Engineer: The target is a YqcC-like domain-containing protein from an unclassified Halothiobacillus.

Target sequence: MGGAIMASKTPSASELFSLLDEIAHILREIGLNTERPTDAAMASTAPFCFDTLAFHAWLEWVFLPRMQQTIEQERNLAAPCNIAPLAEYQFATYAEPTHHLLALLTELDTQINAYFHLPMENQK

Starting nanobody, numbered sequentially along the chain: EVKLVESGGGLVQPGGSLRLSCAASGSTVRISYMGWYRQTPGKQRDLVADITRRGSARYGDSVKGRFTISRDNTKNTVYLQMNSLKPEDTAVYYCYGYVNPDRDYWGQGTQVTVSS

Structure prediction before any mutation:
């Protein structure tokens, strides 16, 4: 029996929630958690709120909650999840130890796209 | 709503052990990770340990190697094994549950006293 059969097929919503939880947890472990941003900052229309939020704050306060809500409310994604290449670019200048966080985000892209039956995005 | 119920606190001699338990009720809310903070009079609550559903744990620096956190997902219960206890571990220990993105749940606390 293959050790990753469930991970390589359609994951359950529960498995996705557990992965989102790991990401929130590692953010706190490596000191990248923040206080809640203002409603105005989180309502930015710029991609990833780049004009108002640090990337890790956007992950914590915008990306993770929206993904959780999308799964909970059984809504569709408009496009494949492809957060890992952006995260790799953004974390390149971080002093914090982001390697494990990046690995989790890479796993998330795979699992989310499998869950929503979307094509896997390779890095660009 | 989530209620967190602690048990297992008490009085123990230095070098002794205690095991804390915390059960979460109101299970319609998924708890992202659970654990403990502790507080002495006049100070802020400090992280002791927490753990995710996948088993990823973190520990406060002063308890690493002496305390072990574990979680039974089927019972929504987290356990803290506290070994080699020292007087400085004396505190109220609060069970903690985090619900993503920003909801914290706290138990009422259980006193741990380490004294000869």
């Amino acid at each position: 029996m293959g050790g990753a059969i469930m991970a390589s097929k359609t994951p359950s919503a529960s498995e996705l929630f557990s992965l989102l939880d790991e990401i929130a947890h590692i953010l706190r472990e490596i000191g990248l958690n923040t206080e809640r941003p203002t409603d105005a900052a989180m309502a930015s229309t710029a991609p990833f709120c780049f004009d108002t939020l640090a990337f890790h704050a956007w992950l914590e306060w915008v990306f993770l909650p929206r993904m959780q809500q999308t799964i909970e409310q059984e809504r569709n994604l408009a496009a494949p999840c492809n957060i890992a290449p952006l995260a790799e670019y953004q974390f390149a200048t971080y002093a914090e130890p982001t390697h494990h966080l990046l690995a989790l985000l890479t796993e998330l892209d795979t699992q989310i796209n499998a869950y929503f039956h979307l094509p896997m995005e390779n890095q660009k | 709503e989530v209620k967190l119920v602690e048990s297992g606190g008490g009085l123990v001699q230095p070098g002794g052990s205690l095991r804390l338990s915390c059960a979460a009720s109101g299970s319609t809310v998924r708890i992202s990770y659970m654990g403990w903070y502790r507080q002495t009079p006049g100070k802020q609550r400090d992280l002791v340990a927490d753990i995710t559903r996948r088993g990823s744990a973190r520990y406060g620096d002063s308890v690493k190697g002496r305390f072990t956190i574990s979680r039974d997902n089927t019972k929504n219960t987290v356990y803290l094994q506290m070994n080699s206890l020292k007087p400085e571990d004396t505190a109220v220990y609060y069970c903690y549950g985090y619900v993503n993105p920003d909801r914290d749940y706290w138990g009422q606390g259980t006193q741990v006293t380490v004294s000869s």

Analyst: Every structure and binding outcome here is a computational prediction, and none comes from an assay.

Engineer: The first step is I51Y, in the binder's CDR2. Does the binder become less sticky toward the target?

Analyst: Yes, it is predicted to be far less sticky, and the starting design remains the baseline. I51 has no steady contact with the target, yet the variant has no reliable docking position. The contacts don't explain this, though a bulky ring might disturb the loop.

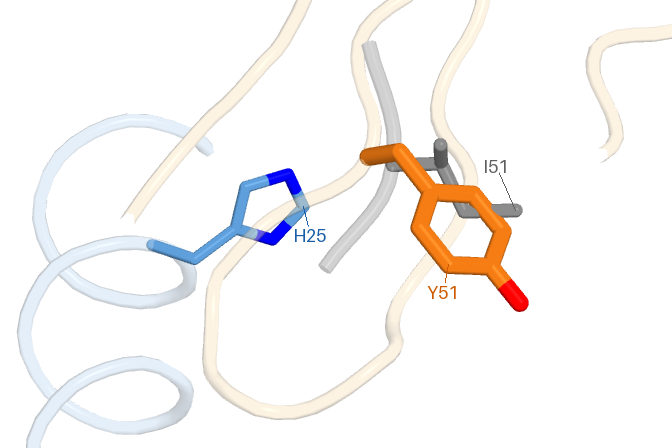
I51Y overlaid on the earlier design's pose near H25, with the old side chain gray, the new one orange and target residues blue. Dashes in these pictures mark polar contacts in a single prediction; the text goes by what most predictions agree on, which may be fewer bonds.

Engineer: How does Y33N, in CDR1, affect the thermodynamic favourability of binding?

Analyst: Predicted favourability drops sharply. Y33 lies against the target's H25 and R28 and hydrogen-bonds to R28, whereas with asparagine the binder finds no convincing placement. A small amide probably cannot replace the ring's broad surface.

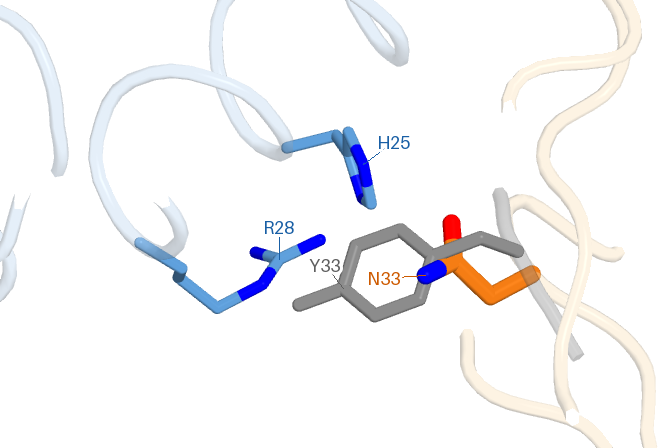
Y33N with the target's H25 and R28.

Engineer: Is Y33W deleterious to binding?

Analyst: No, it is predicted to be advantageous, and it becomes the baseline. Tryptophan gives up the hydrogen bond to the target's R28, but still rests against H25 and R28 and also reaches A24. Together with Y33N, this suggests that aromatic surface matters more here than the hydroxyl.

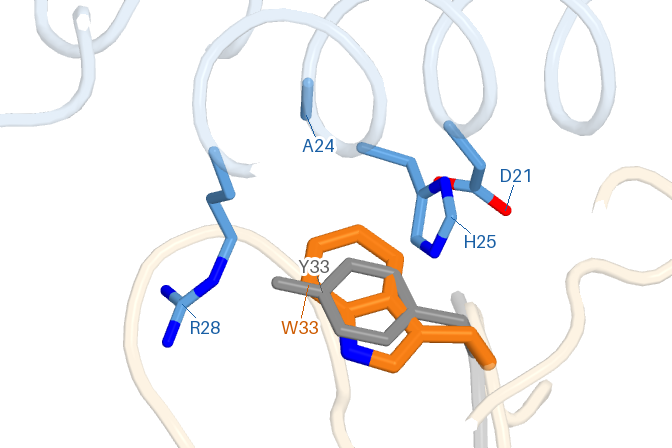
Y33W with the target's D21, A24, H25 and R28.

Engineer: With R54D in CDR2, does the binder lose stickiness?

Analyst: Yes, a great deal in the prediction. R54 lies along the target's S18, L19 and E22 and forms a salt bridge with E107. The aspartate variant has no dependable pose, plausibly because it puts a short, negative side chain beside two glutamates.

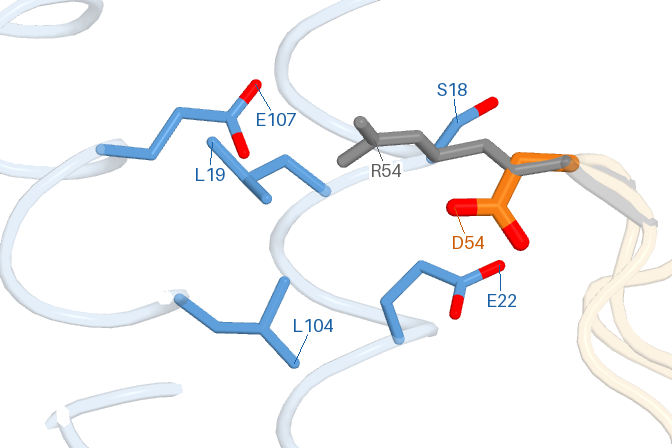
R54D overlaid on the earlier design's pose, with the target's S18, L19, E22, L104 and E107.

Engineer: What does P101V, in CDR3, do to the favourability of binding?

Analyst: The computed favourability goes far down. Valine touches the target's W61 and P65 just as proline does, but contacts disappear elsewhere. The binder's R30 leaves the target's F17, its N100 loses a hydrogen bond to D21, and its D102 loses a salt bridge with R36. Proline's rigid backbone may hold the loop in a shape that supports the wider interface.

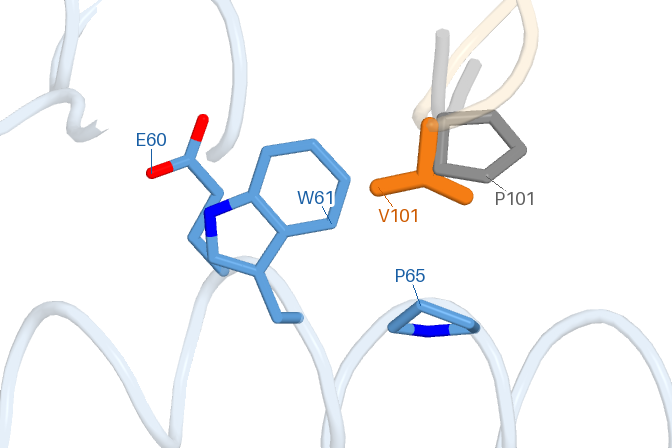
P101V with the target's E60, W61 and P65.

Engineer: Does S56D, in CDR2, harm binding?

Analyst: Yes, the predicted harm is large. S56 hydrogen-bonds to the target's E22, while aspartate presses its own negative charge against that glutamate. Elsewhere, the binder's Y96 gains a hydrogen bond to the target's R28, and its D102 loses the bridge to R36. Replacing a hydrogen bond with repulsion is the likely problem.

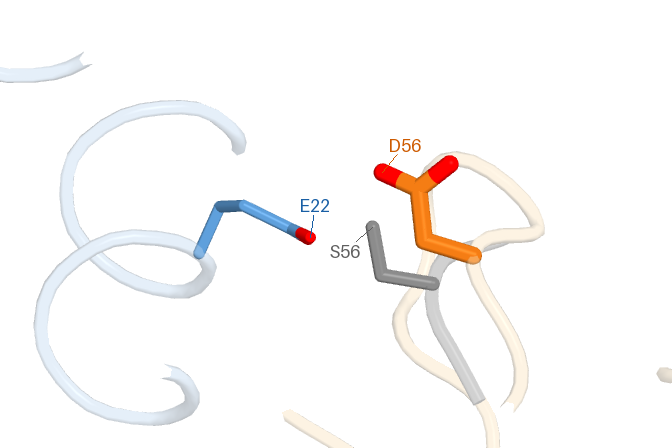
S56D with the target's E22.

Engineer: Does T52G, also in CDR2, make the binder less sticky?

Analyst: Yes, it is expected to be much less sticky. T52 hydrogen-bonds to the target's E22 and nestles against E22 and H25. Glycine has no side chain for either job and may loosen the loop, which could explain why no clear binding pose emerges.

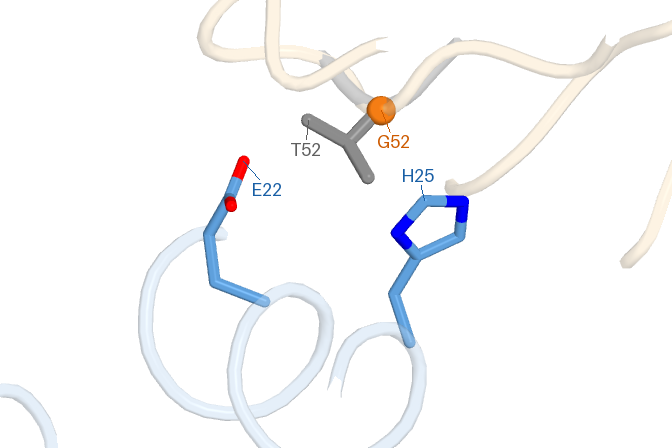
T52G overlaid on the earlier design's pose, with the target's E22 and H25.

Engineer: How does favourability respond to S32H in CDR1?

Analyst: It falls steeply in the prediction. S32 sits against the target's D21 and hydrogen-bonds to it, while the histidine variant cannot be placed with confidence. Histidine can donate a hydrogen bond too, but its ring is probably too large for this spot.

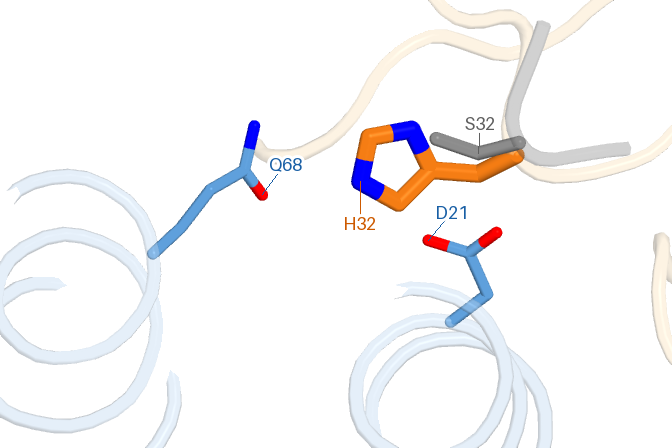
S32H with the target's D21 and Q68.

Engineer: Is D102G, in CDR3, deleterious?

Analyst: No, it is predicted to help, and it joins Y33W in the baseline. D102 forms a salt bridge with the target's R36 and leans on W61, whereas glycine only grazes W61. However, the target's R28 gains a hydrogen bond from the binder's Y96 and a salt bridge with its D104. Glycine may let the loop settle around R28, outweighing the lost bridge.

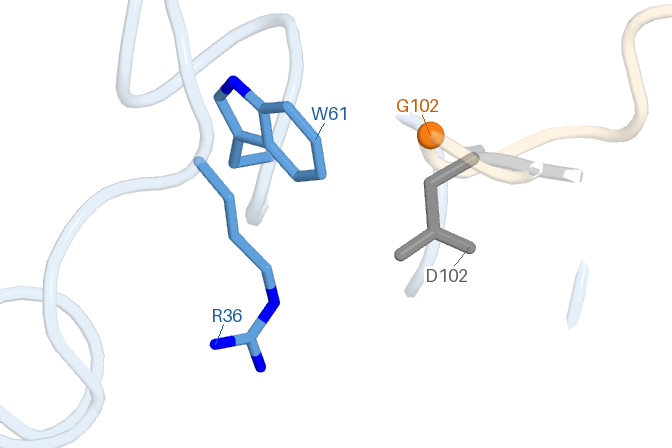
D102G with the target's R36 and W61.

Engineer: With Y98D in the same loop, is the binder less sticky?

Analyst: Yes, far less, according to the prediction. Y98 rests against the target's R28, and with aspartate there is no trustworthy pose. Although the new charge could in principle pair with arginine, this position seems to need the ring's flat surface.

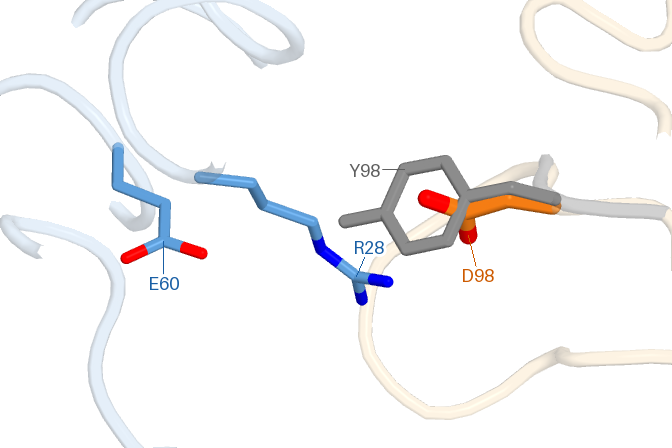
Y98D overlaid on the earlier design's pose, with the target's R28 and E60.

Engineer: How is favourability affected by R58N in CDR2?

Analyst: It is predicted to be about the same, so the baseline keeps arginine. R58 touches the target's H25 and E29 but brings a positive charge close to R28. Asparagine touches only E29, so the lost packing and the relieved repulsion may roughly cancel.

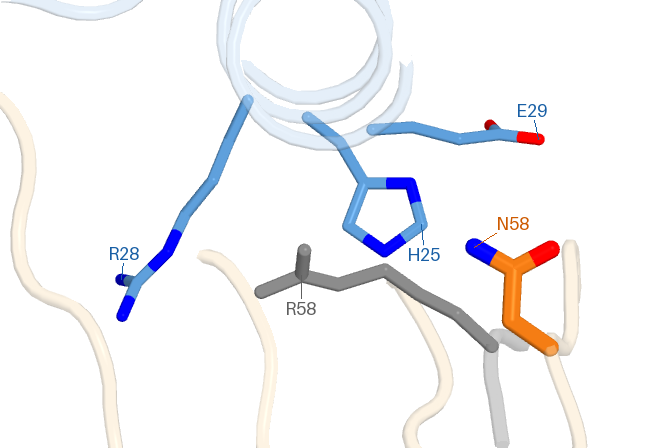
R58N with the target's H25, R28 and E29.

Engineer: Is T52G deleterious now that the baseline includes D102G?

Analyst: Yes, it is again predicted to be severely so. Threonine still supplies the hydrogen bond to the target's E22 and the packing against E22 and H25, and without it the pose is once more uncertain. The CDR3 mutation apparently cannot compensate.

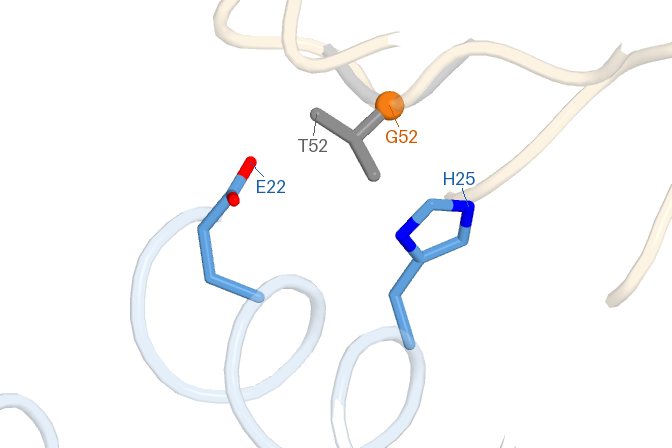
T52G in the D102G background, overlaid on the earlier design's pose with the target's E22 and H25.

Engineer: With T52Y instead, does the binder become less sticky?

Analyst: Yes, predicted stickiness falls a long way. Threonine's contacts with the target's E22 and H25 give way to a variant with no settled pose. Tyrosine keeps a hydroxyl, but at the far end of a large ring, so size and reach both appear to matter.

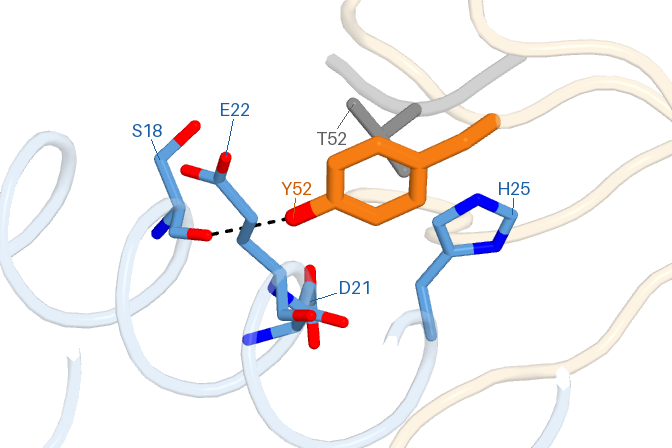
T52Y with the target's S18, D21, E22 and H25.

Engineer: What happens to favourability with P101R in CDR3?

Analyst: It goes down in the prediction. Arginine keeps proline's contacts with the target's W61 and P65, but the binder's D104 loses its salt bridge with the target's R28. As with valine, the visible loss is elsewhere, which fits the idea that proline shapes the loop.

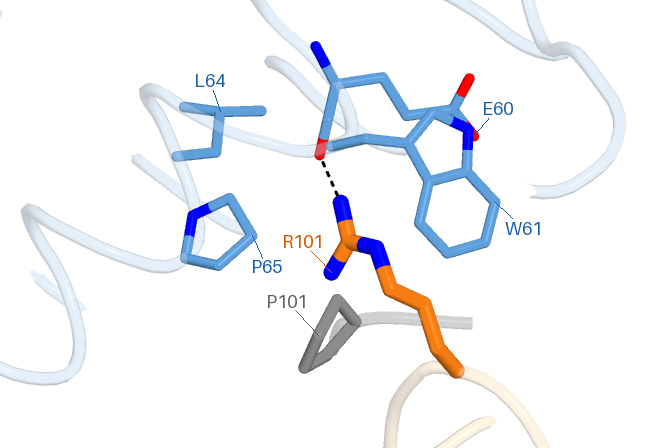
P101R with the target's E60, W61, L64 and P65.

Engineer: Is N100H, next door, deleterious to binding?

Analyst: No, it is computed to be beneficial and is carried into the baseline. N100 hydrogen-bonds to the target's D21. Histidine instead lies against A24 and E60 and hydrogen-bonds to the backbone of E60. The binder's R58 also comes to rest on the target's R28, while its D104 loses the bridge to that residue. The ring probably helps by spanning two helical stretches of the target.

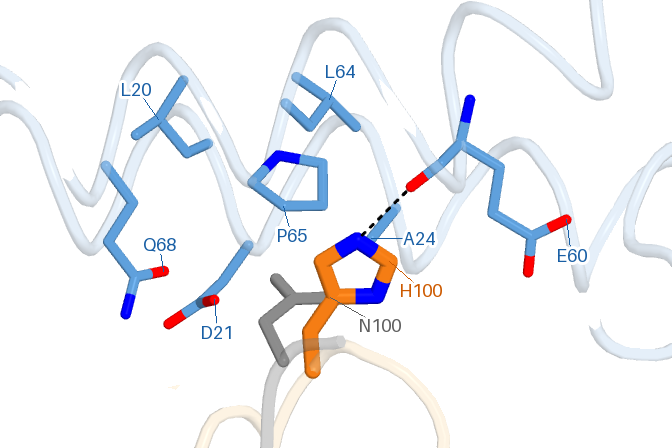
N100H with the target's L20, D21, A24, E60, L64, P65 and Q68.

Engineer: Does T52R, in CDR2, make the binder less sticky?

Analyst: Yes, it is predicted to be less sticky, so threonine stays. Arginine keeps the packing against the target's E22 and H25, makes a salt bridge with E22 and hydrogen-bonds to H25. The binder's D50 gains packing against the target's H25, its H100 reaches L64, and its D104 regains the bridge to R28. Its R58 loses both contact with and repulsion from the target's R28. These mostly attractive changes don't explain the decline, though a long, flexible side chain may be costly to fix where threonine already fits.

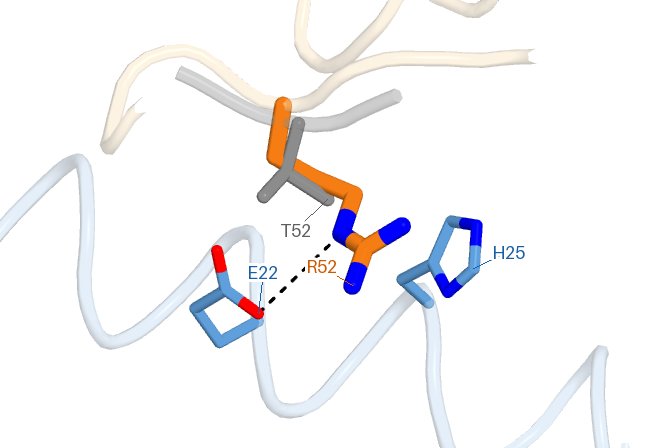
T52R with the target's E22 and H25.

Engineer: Which design is best overall?

Analyst: The one carrying Y33W, D102G and N100H. It is predicted to bind far better than the starting design, with a confidently modelled interface.

Its sequence is: EVKLVESGGGLVQPGGSLRLSCAASGSTVRISWMGWYRQTPGKQRDLVADITRRGSARYGDSVKGRFTISRDNTKNTVYLQMNSLKPEDTAVYYCYGYVHPGRDYWGQGTQVTVSS

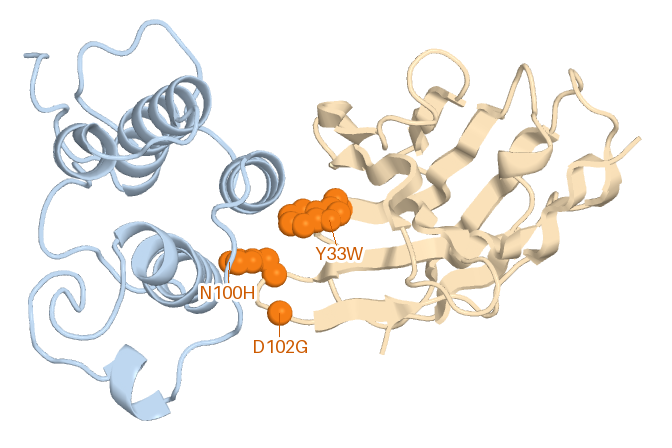
The whole final complex, with the target pale blue, the binder pale orange and the side chains that differ from the start as orange spheres.

Engineer: What does this target want from a binder?

Analyst: The predictions favor aromatic cover over the target's A24, H25 and R28, supplied by the binder's W33 and Y98, with Y96 hydrogen-bonding to R28. Against the target's acidic D21 and E22, they favor small hydroxyl side chains at binder positions 32, 52 and 56. Arginines at 30 and 54 pair with the target's D21 and E107, and the binder's D50 hydrogen-bonds to the target's H25, although positions 30 and 50 are not varied here.

In CDR3, they favor histidine at 100 against the target's A24 and E60, proline at 101 against W61 and P65, and glycine at 102. Binder position 58 tolerates asparagine as well as arginine.

They disfavor negative charge at binder positions 54 and 56, bulky rings at 32, 51 and 52, and small polar replacements for the aromatics at 33 and 98. Position 52 looks especially exacting, since glycine, tyrosine and arginine all fall short of threonine in predicted binding.